# Designing a minibinder for a Streptomyces finlayi membrane protein

The target is a membrane protein from Streptomyces finlayi, or possibly one domain of it.

Target sequence: MPVVLTVFITALQAALWGYARNLAQSAAREGVTAGRMYGAGPGAGAAQARSVLKRRAGTNLTGHAVSTAGSSPNLIRITVTGRAQSLVPGIPDWPVTAQASGEVERWTVPQ

Starting binder sequence: SMLAIVKVLKKPVRNLARQAKSEGERELLEEIHEIVRSFAAIMRQMAIDEGDPELEEIAEEAEEMVEETEAGLN

Modelled complex:
Amino acid sequence: MPVVLTVFITALQAALWGYARNLAQSAAREGVTAGRMYGAGPGAGAAQARSVLKRRAGTNLTGHAVSTAGSSPNLIRITVTGRAQSLVPGIPDWPVTAQASGEVERWTVPQ
Amino acid sequence: SMLAIVKVLKKPVRNLARQAKSEGERELLEEIHEIVRSFAAIMRQMAIDEGDPELEEIAEEAEEMVEETEAGLN
């Protein structure tokens, strides 16, 4: 009995953790897409990533933060961190980190 | 007790089922639903095999979680 209950809780926790990581990665990638556009930059990318997190994170990813560390004039790098909800009292929320990067676009869309 | 632990899990599961709106959240809920179904099936079989009243209650609680996650998917 205790083994089965432990496996059940572990499976639930793994699913929640995986979803939180996938959400963080989606936010990071959307941030890169926004930030790599000509004239946008890492700040615009971070703003987009934060917008995604505000709309979608809910209770599944908490304490989320966005960093542009590692970005340069030619490279957008977005890192999203946060915590996945723990189902077990006494066990802390699980850390989650996701990162994406992309080169800045070199040409302008015609006006 | 084991029953108490299972009962504690019902609230987080119910909240997930009621809050799943986006495509990603619904995919998570589908995964949670399958996990709960597997657990409920195991608990139901153990309750039948042993005739233990506590296992019967655990199976009932697990089956309720199956119903709640199923309702959230509709």
């Amino acid at each position: 009995m205790p083994v089965v209950l432990t496996v059940f809780i572990t499976a639930l926790q793994a699913a929640l953790w995986g979803y939180a990581r996938n959400l963080a990665q989606s936010a990071a990638r959307e941030g890169v897409t926004a930030g790599r556009m000509y004239g946008a930059g890492p700040g615009a990318g971070a703003a987009q990533a934060r917008s995604v997190l505000k709309r979608r994170a809910g209770t599944n990813l908490t304490g989320h933060a966005v960093s542009t560390a590692g970005s340069s004039p030619n490279l957008i790098r977005i890192t999203v961190t946060g915590r996945a909800q723990s189902l077990v009292p006494g066990i802390p929320d699980w850390p989650v980190t996701a990162q994406a990067s992309g080169e800045v676009e070199r040409w302008t869309v015609p006006q | 007790s084991m029953l108490a632990i299972v009962k504690v899990l019902k609230k987080p599961v119910r909240n997930l089922a009621r809050q799943a709106k986006s495509e990603g959240e619904r995919e998570l809920l589908e995964e949670i639903h399958e996990i709960v179904r597997s657990f409920a099936a195991i608990m139901r079989q153990m309750a039948i095999d042993e005739g233990d009243p506590e296992l019967e209650e655990i199976a009932e609680e697990a089956e309720e979680m199956v119903e709640e996650t199923e309702a959230g998917l509709n």

All structures here are computed, and every outcome rests on a model's scoring of the interface rather than on measurement.

## What do binder Gly24 to Glu, Glu31 to Lys and Ile58 to Asn do?

Predicted affinity is far lower than for the starting design, which remains the template for the next step. Loop residue Gly24 grazes target Tyr19, Glu31 on helix 2 meets target Ala15, and Ile58 on helix 3 touches target Met1. The variant has no reliable pose, so lost loop flexibility, reversed charge and added polarity are only possible causes.

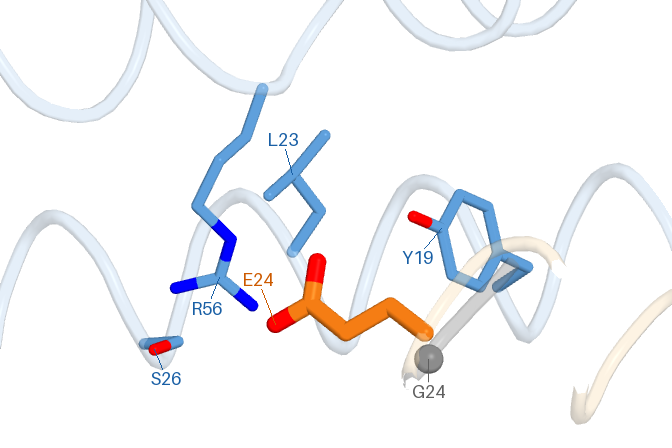
Gly24 to Glu, overlaid on the template pose near target Tyr19, with the old side chain gray, the new orange and target residues blue. Here and below, any dashes link polar atoms that lie close in one sampled model; the discussion ignores those that don't recur across predictions.

## How do binder Gln19 to Arg, Ile32 to Trp and Ile35 to Leu fare?

They are predicted to impair binding severely, leaving no dependable pose. Gln19 has no steady contact, but on helix 2, Ile32 rests against target Leu12 and Ile35 against target Phe8, Ala11 and Leu12. Reshaping both may spoil this hydrophobic fit.

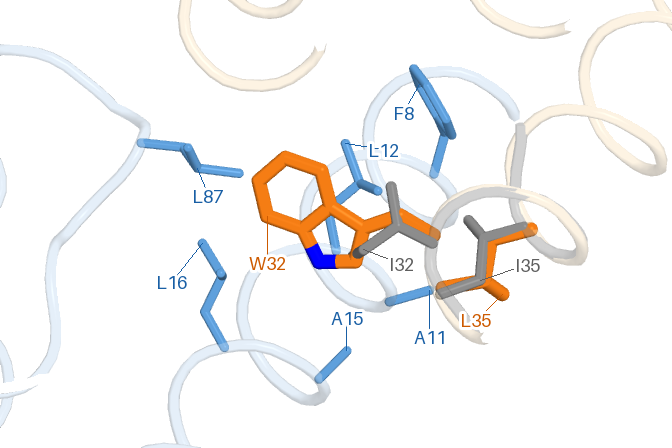
Ile32 to Trp and Ile35 to Leu, overlaid on the template pose near target Phe8 and Leu12.

## What follows from binder Glu25 to Met, Ile32 to Tyr and Leu55 to Val?

This is expected to be a much weaker binder, and its placement is uncertain. The original residues touch target Tyr19, Leu12 and Met1, respectively. A second aromatic at position 32 suggests crowding, though the other replacements could be responsible.

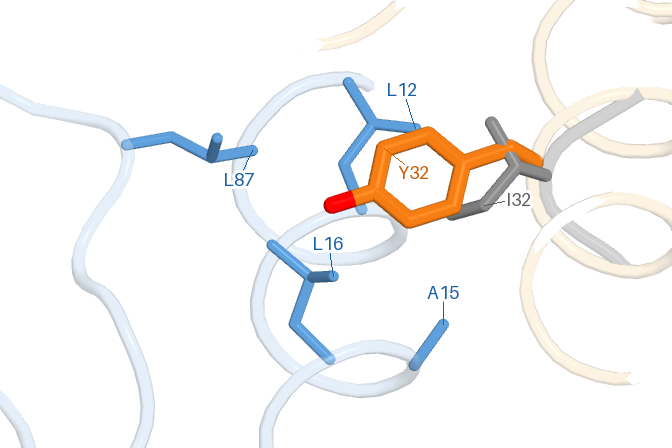
Ile32 to Tyr, overlaid on the template pose near target Leu12.

## What about binder Met2 to Leu, Ile5 to Met and Glu31 to Asp?

The variant is far inferior by the score. On helix 1, Met2 covers target Met1, Pro2 and Leu5, and Ile5 also meets target Leu5. Aspartate shortens the side chain facing target Ala15. These replacements are chemically mild, and without a credible pose the loss is unexplained.

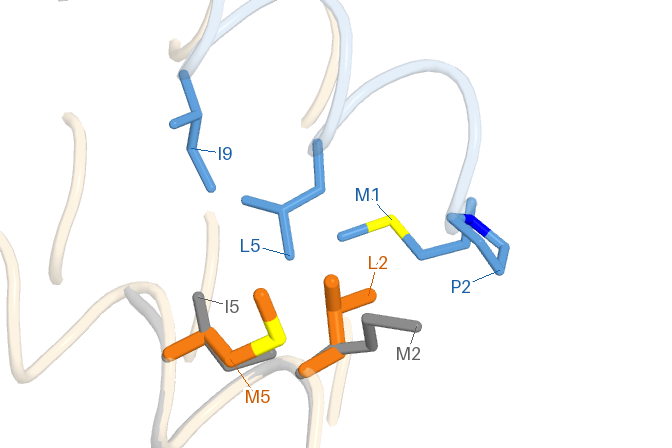
Met2 to Leu and Ile5 to Met, overlaid on the template pose near target Met1 and Leu5.

## What comes of binder Pro12 to Trp, Gln19 to Ser and Glu25 to Val?

Predicted affinity is much lower, with no settled pose. Pro12 on helix 1 touches target Leu87, where tryptophan may be too large. Valine removes a polar group beside target Tyr19, while Gln19 has no regular partner to lose.

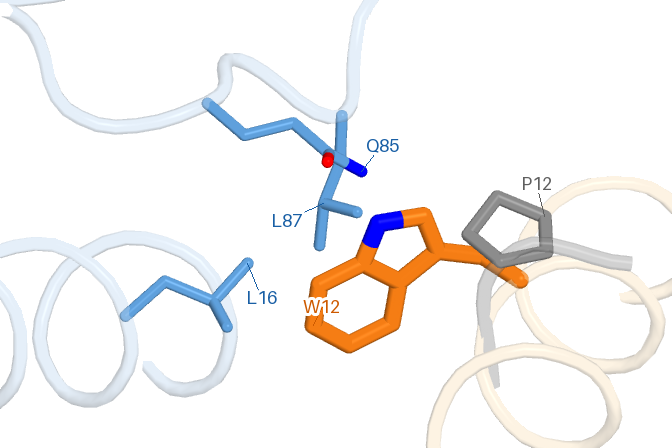
Pro12 to Trp, overlaid on the template pose near target Leu87.

## How do binder Leu9 to Phe, Val13 to Ala and Ser22 to Lys perform?

Together they are predicted to diminish binding sharply, and the model cannot place the variant confidently. On helix 1, Leu9 lies against target Phe8, Ile9 and Leu87, a spot that might not accommodate a rigid ring. Val13 lacks a steady contact, and Ser22 only brushes target Tyr19.

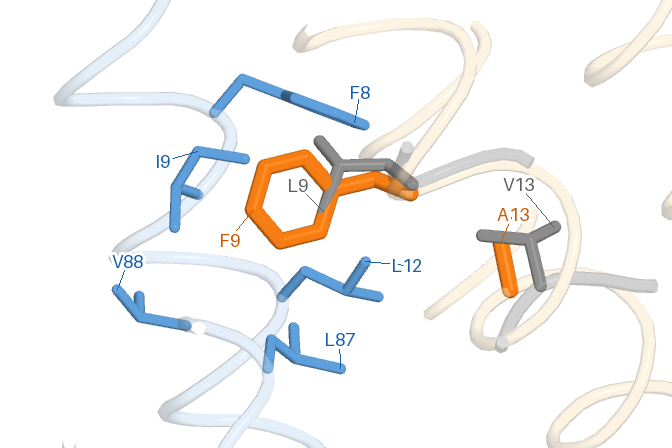
Leu9 to Phe and Val13 to Ala near target Phe8, Ile9 and Leu87.

## What happens with binder Ile35 to Tyr, Ile42 to Val and Met46 to Leu?

A far weaker binder is expected, with an unresolved pose. All three sit on helix 2, where Ile42 meets target Val4 and Met46 meets target Met1. Tyrosine is the biggest change and may fit poorly among target Phe8, Ala11 and Leu12.

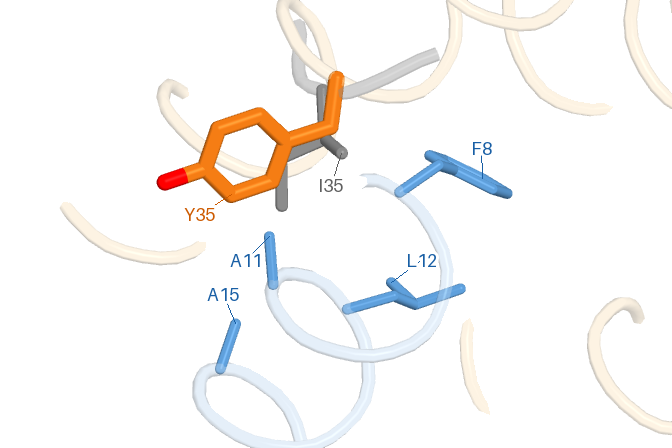
Ile35 to Tyr near target Phe8, Ala11 and Leu12.

## Where do binder Leu28 to Met, Ile35 to Phe and Phe39 to Tyr lead?

They are predicted to impair binding greatly, and no trustworthy pose emerges. Leu28 covers target Ala15, Leu16 and Tyr19, while Phe39 covers target Val4, Leu5 and Phe8. With Ile35 they form a nonpolar stripe along helix 2, which added bulk or a hydroxyl could disrupt.

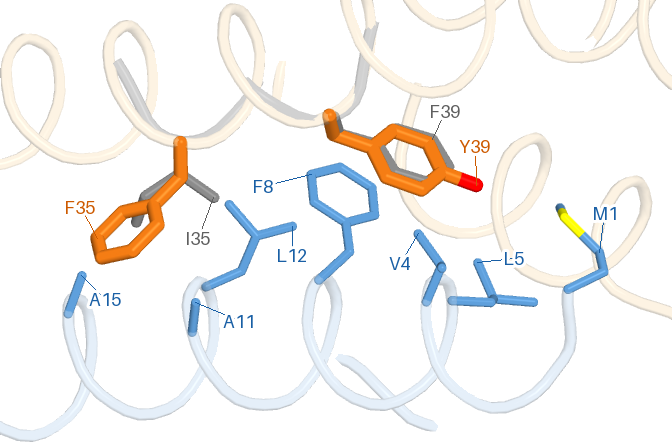
Ile35 to Phe and Phe39 to Tyr, overlaid on the template pose near target Leu5, Phe8 and Leu12.

## What do binder Gly24 to Lys, Glu31 to Thr and Phe39 to Tyr bring?

This design is far inferior by the score and cannot be placed reliably. Tyrosine again brings a hydroxyl to the nonpolar patch around target Phe8, perhaps unfavorably. The replacements beside target Tyr19 and Ala15 prevent singling it out.

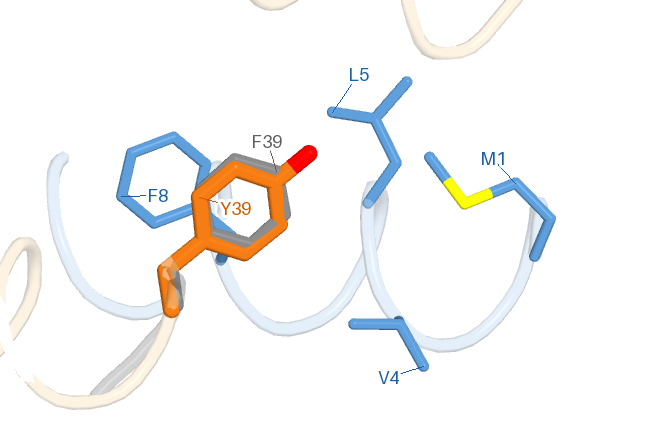
Phe39 to Tyr, overlaid on the template pose near target Val4, Leu5 and Phe8.

## How do binder Leu9 to Met, Ala20 to Gln and Glu25 to Asn fare?

They are predicted to boost binding greatly, and this design becomes the template. Where Ala20 on helix 1 had no steady contact, Gln20 hydrogen bonds to target Asn60. Asn25 keeps the loop against target Tyr19 and adds a hydrogen bond to it. Met9 retains only target Ile9 of leucine's partners.

Elsewhere, binder Leu16 gains target Leu16 and Leu87, binder Gln19 reaches target Thr59, and binder Ile58 leaves target Met1. The new amides plausibly anchor this end of the interface, although no replacement is tested alone.

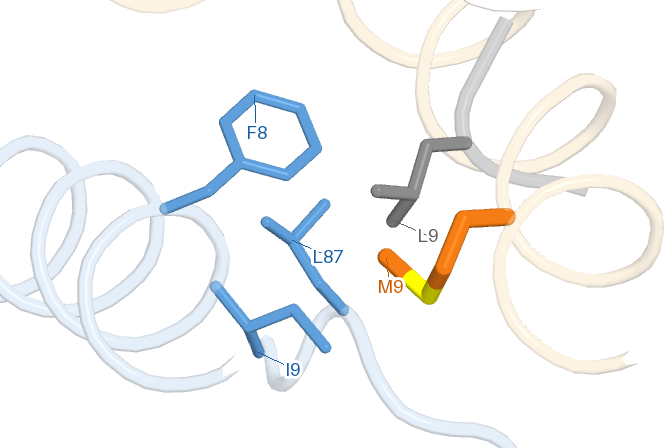
Leu9 to Met near target Phe8, Ile9 and Leu87.

## What follows from binder Met9 to Leu, Asn25 to Glu and Val36 to Ala?

Predicted affinity is far lower than the new template's, and the pose becomes uncertain. Two reversions remove the methionine against target Ile9 and the asparagine bonded to target Tyr19, while alanine trims a helix 2 contact with target Phe8. Gln20 remains, so it apparently cannot offset these changes.

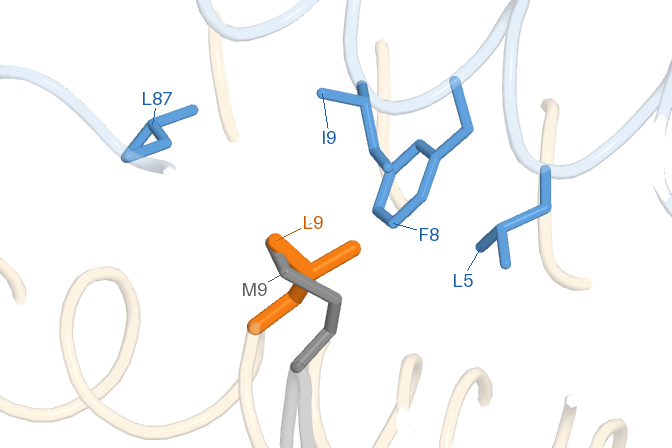
Met9 to Leu near target Phe8 and Ile9.

## What about binder Leu16 to Val, Ile32 to Ser and Met46 to Phe?

The result is expected to be a much weaker binder, with no convincing pose. Shorter valine, which also suits helices less, may not reach target Leu16 and Leu87. Serine puts a polar group where Ile32 now only skims target Leu12, and phenylalanine adds a rigid ring beside target Met1.

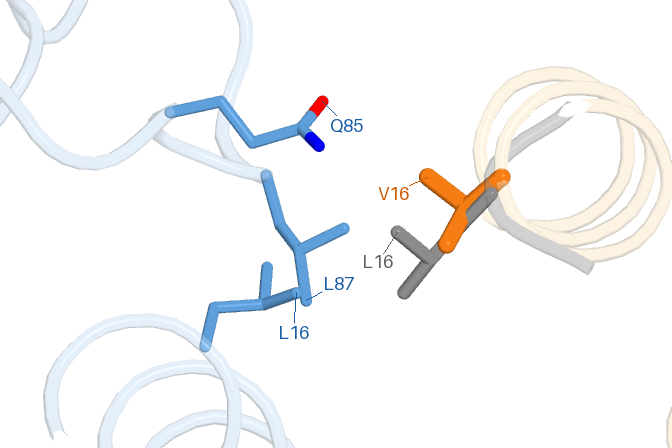
Leu16 to Val, overlaid on the template pose near target Leu16 and Leu87.

## What comes of binder Met9 to Leu, Leu28 to Val and Glu31 to Leu?

These are predicted to diminish binding heavily, leaving the placement unclear. The contact with target Ile9 reverts to leucine again, and valine may fall short of target Ala15 and Tyr19. Glu31 loses its charge beside target Ala15, but the individual effects cannot be separated.

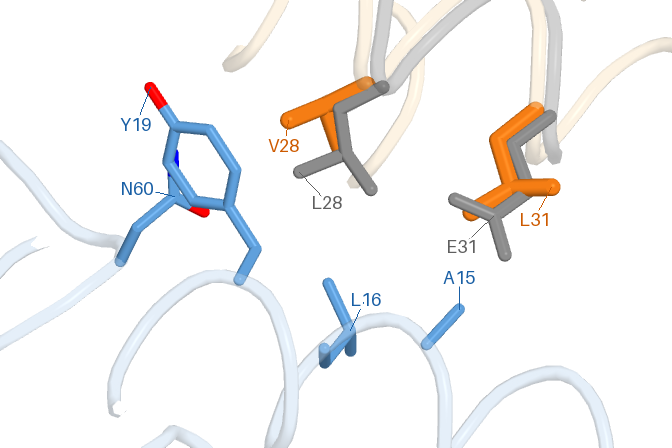
Leu28 to Val and Glu31 to Leu near target Ala15 and Tyr19.

## How do binder Glu31 to Arg, Ile35 to Met and Phe39 to Leu perform?

By the score they are far inferior, and no reliable pose is found. Arginine reverses the charge beside target Ala15. The other two keep hydrophobic side chains where the template meets target Phe8, hinting that shape matters there as well as greasiness.

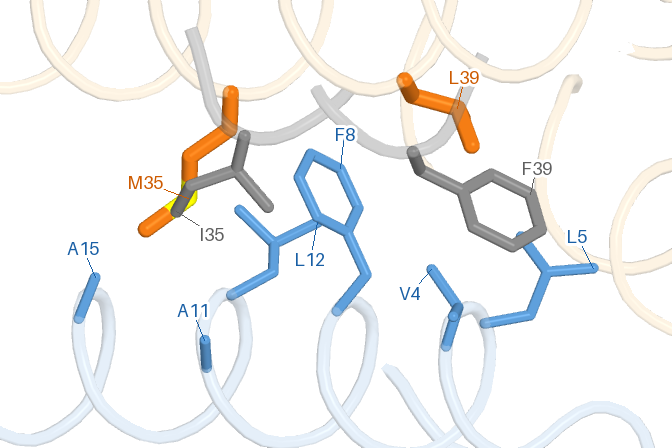
Ile35 to Met and Phe39 to Leu near target Leu5, Phe8 and Leu12.

## What happens with binder Leu16 to Ile, Glu23 to Phe and Ile35 to Tyr?

Predicted affinity is much lower, without a dependable pose. Glu23 on helix 1 lies against target Gly58 and Thr59 and hydrogen bonds to the threonine's side chain and backbone, which a phenyl ring cannot do. The other replacements may disturb packing around target Leu87 and Phe8.

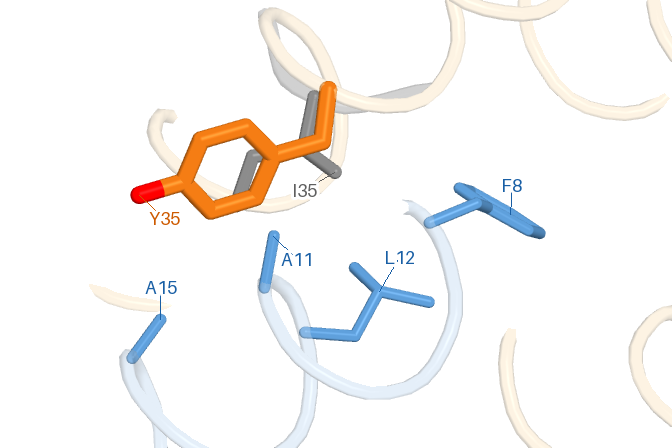
Ile35 to Tyr, overlaid on the template pose near target Phe8, Ala11 and Leu12.

## Where do binder Ile5 to Gln, Pro12 to Leu and Ile42 to Val lead?

This is expected to be a stronger binder, and it becomes the template. Gln5 and Val42 keep their predecessors' contacts with target Leu5 and Val4. Binder Leu12 settles against target Leu87, which proline had come to touch only faintly. Binder Met9 and Val13 gain target Phe8, and binder Leu28 regains target Leu16.

Removing proline may regularize helix 1 while leucine supplies a suitably sized contact, though the three replacements share the credit. Val42 also appeared in an earlier, much poorer combination, so a group's outcome need not describe each member.

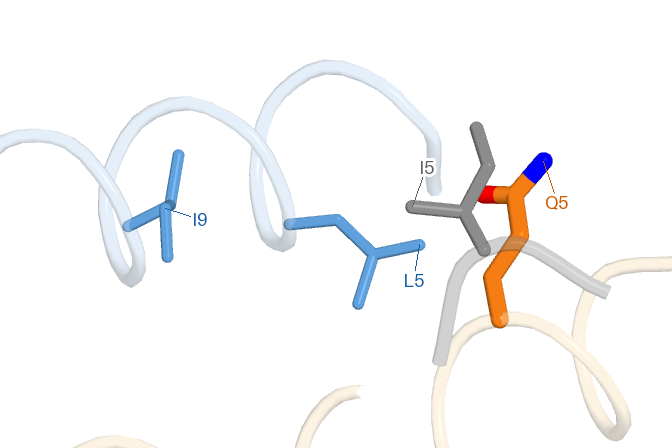
Ile5 to Gln near target Leu5 and Ile9.

## What do binder Ile35 to Arg, Phe39 to Met and Leu55 to Ala do?

They are predicted to impair binding greatly. Arg35 touches target Ala11, Leu12 and Ala15 but loses target Phe8. Met39 keeps target Phe8 while losing target Val4 and Leu5, and Ala55 hardly reaches target Met1. Binder Met65 and Leu28 lose target Phe8 and Ala15, respectively. Despite new contacts from binder Leu16 and Met43, thinner hydrophobic coverage and a charge on this nonpolar face are likely costs.

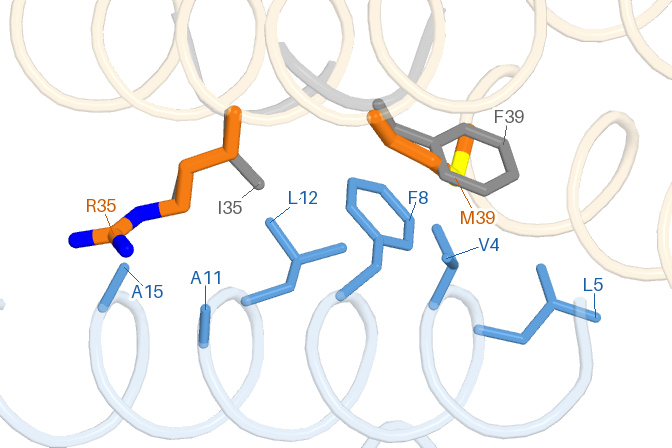
Ile35 to Arg and Phe39 to Met near target Val4, Phe8 and Leu12.

## What follows from binder Gln5 to Ile, Leu12 to Tyr and Glu23 to Gln?

Predicted affinity is lower. Ile5 still meets target Leu5, and Gln23 preserves the hydrogen bonds to target Thr59, though without a charge. Tyr12 trades target Leu87 for target Pro89. Binder Ile58 regains target Met1, but binder Val13 and Leu28 lose target Phe8 and Leu16, respectively. As with tryptophan, a large ring at position 12 may seat helix 1 less well.

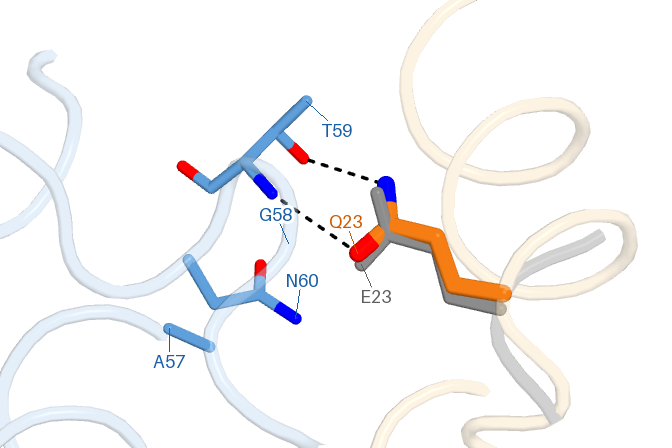
Glu23 to Gln near target Gly58 and Thr59.

## What about binder Met2 to Ile, Glu23 to Asp and Leu28 to Phe?

The variant is far inferior by the score. Ile2 holds target Met1 but loses target Pro2 and Leu5. Shorter Asp23 keeps its hydrogen bonds to target Thr59 but no longer packs against that loop, while Phe28 retains leucine's partners. Binder Ile58 regains target Met1, yet binder Leu12, Val13 and Asn25 lose packing against target Leu87, Phe8 and Tyr19, respectively, suggesting a looser fit overall.

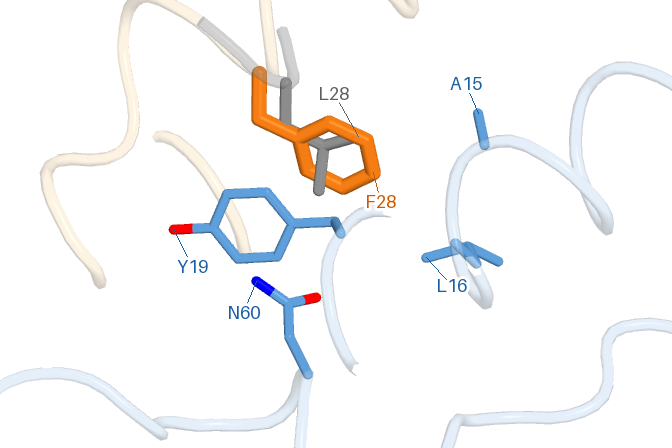
Leu28 to Phe near target Ala15, Leu16 and Tyr19.

## What does this target want from a binder?

The best design carries Ile5 to Gln, Leu9 to Met, Pro12 to Leu, Ala20 to Gln, Glu25 to Asn and Ile42 to Val. It is expected to be a far stronger binder than the starting design, and its modelled interface is confident.

Final sequence: SMLAQVKVMKKLVRNLARQQKSEGNRELLEEIHEIVRSFAAVMRQMAIDEGDPELEEIAEEAEEMVEETEAGLN

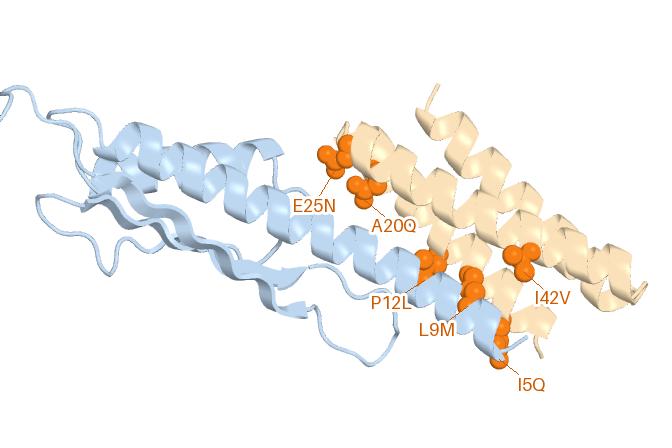
The final complex, with the target pale blue, the binder pale orange and side chains differing from the start as orange spheres.

The predictions favor closely fitted hydrophobic side chains along the target's first helix. Binder Leu28, Ile32, Ile35, Val36 and Phe39 cover the stretch from target Val4 to Tyr19, with binder Met9, Val13 and Met65 joining in around target Phe8. Binder Met2, Met43, Met46 and Leu55 surround target Met1, while binder Leu12 and Leu16 meet target Leu87 and Leu16, respectively.

Toward the target's loops and Tyr19, they favor hydrogen bonding side chains. Binder Gln19, Gln20, Glu23 and Asn25 pair with target Gln85, Asn60, Thr59 and Tyr19, in that order.

The predictions disfavor aromatic rings at binder positions 9, 12, 32 and 35, and every tested replacement of Leu28, Glu31, Ile35, Phe39 or Glu23. Because each step combines replacements, these preferences remain inferences.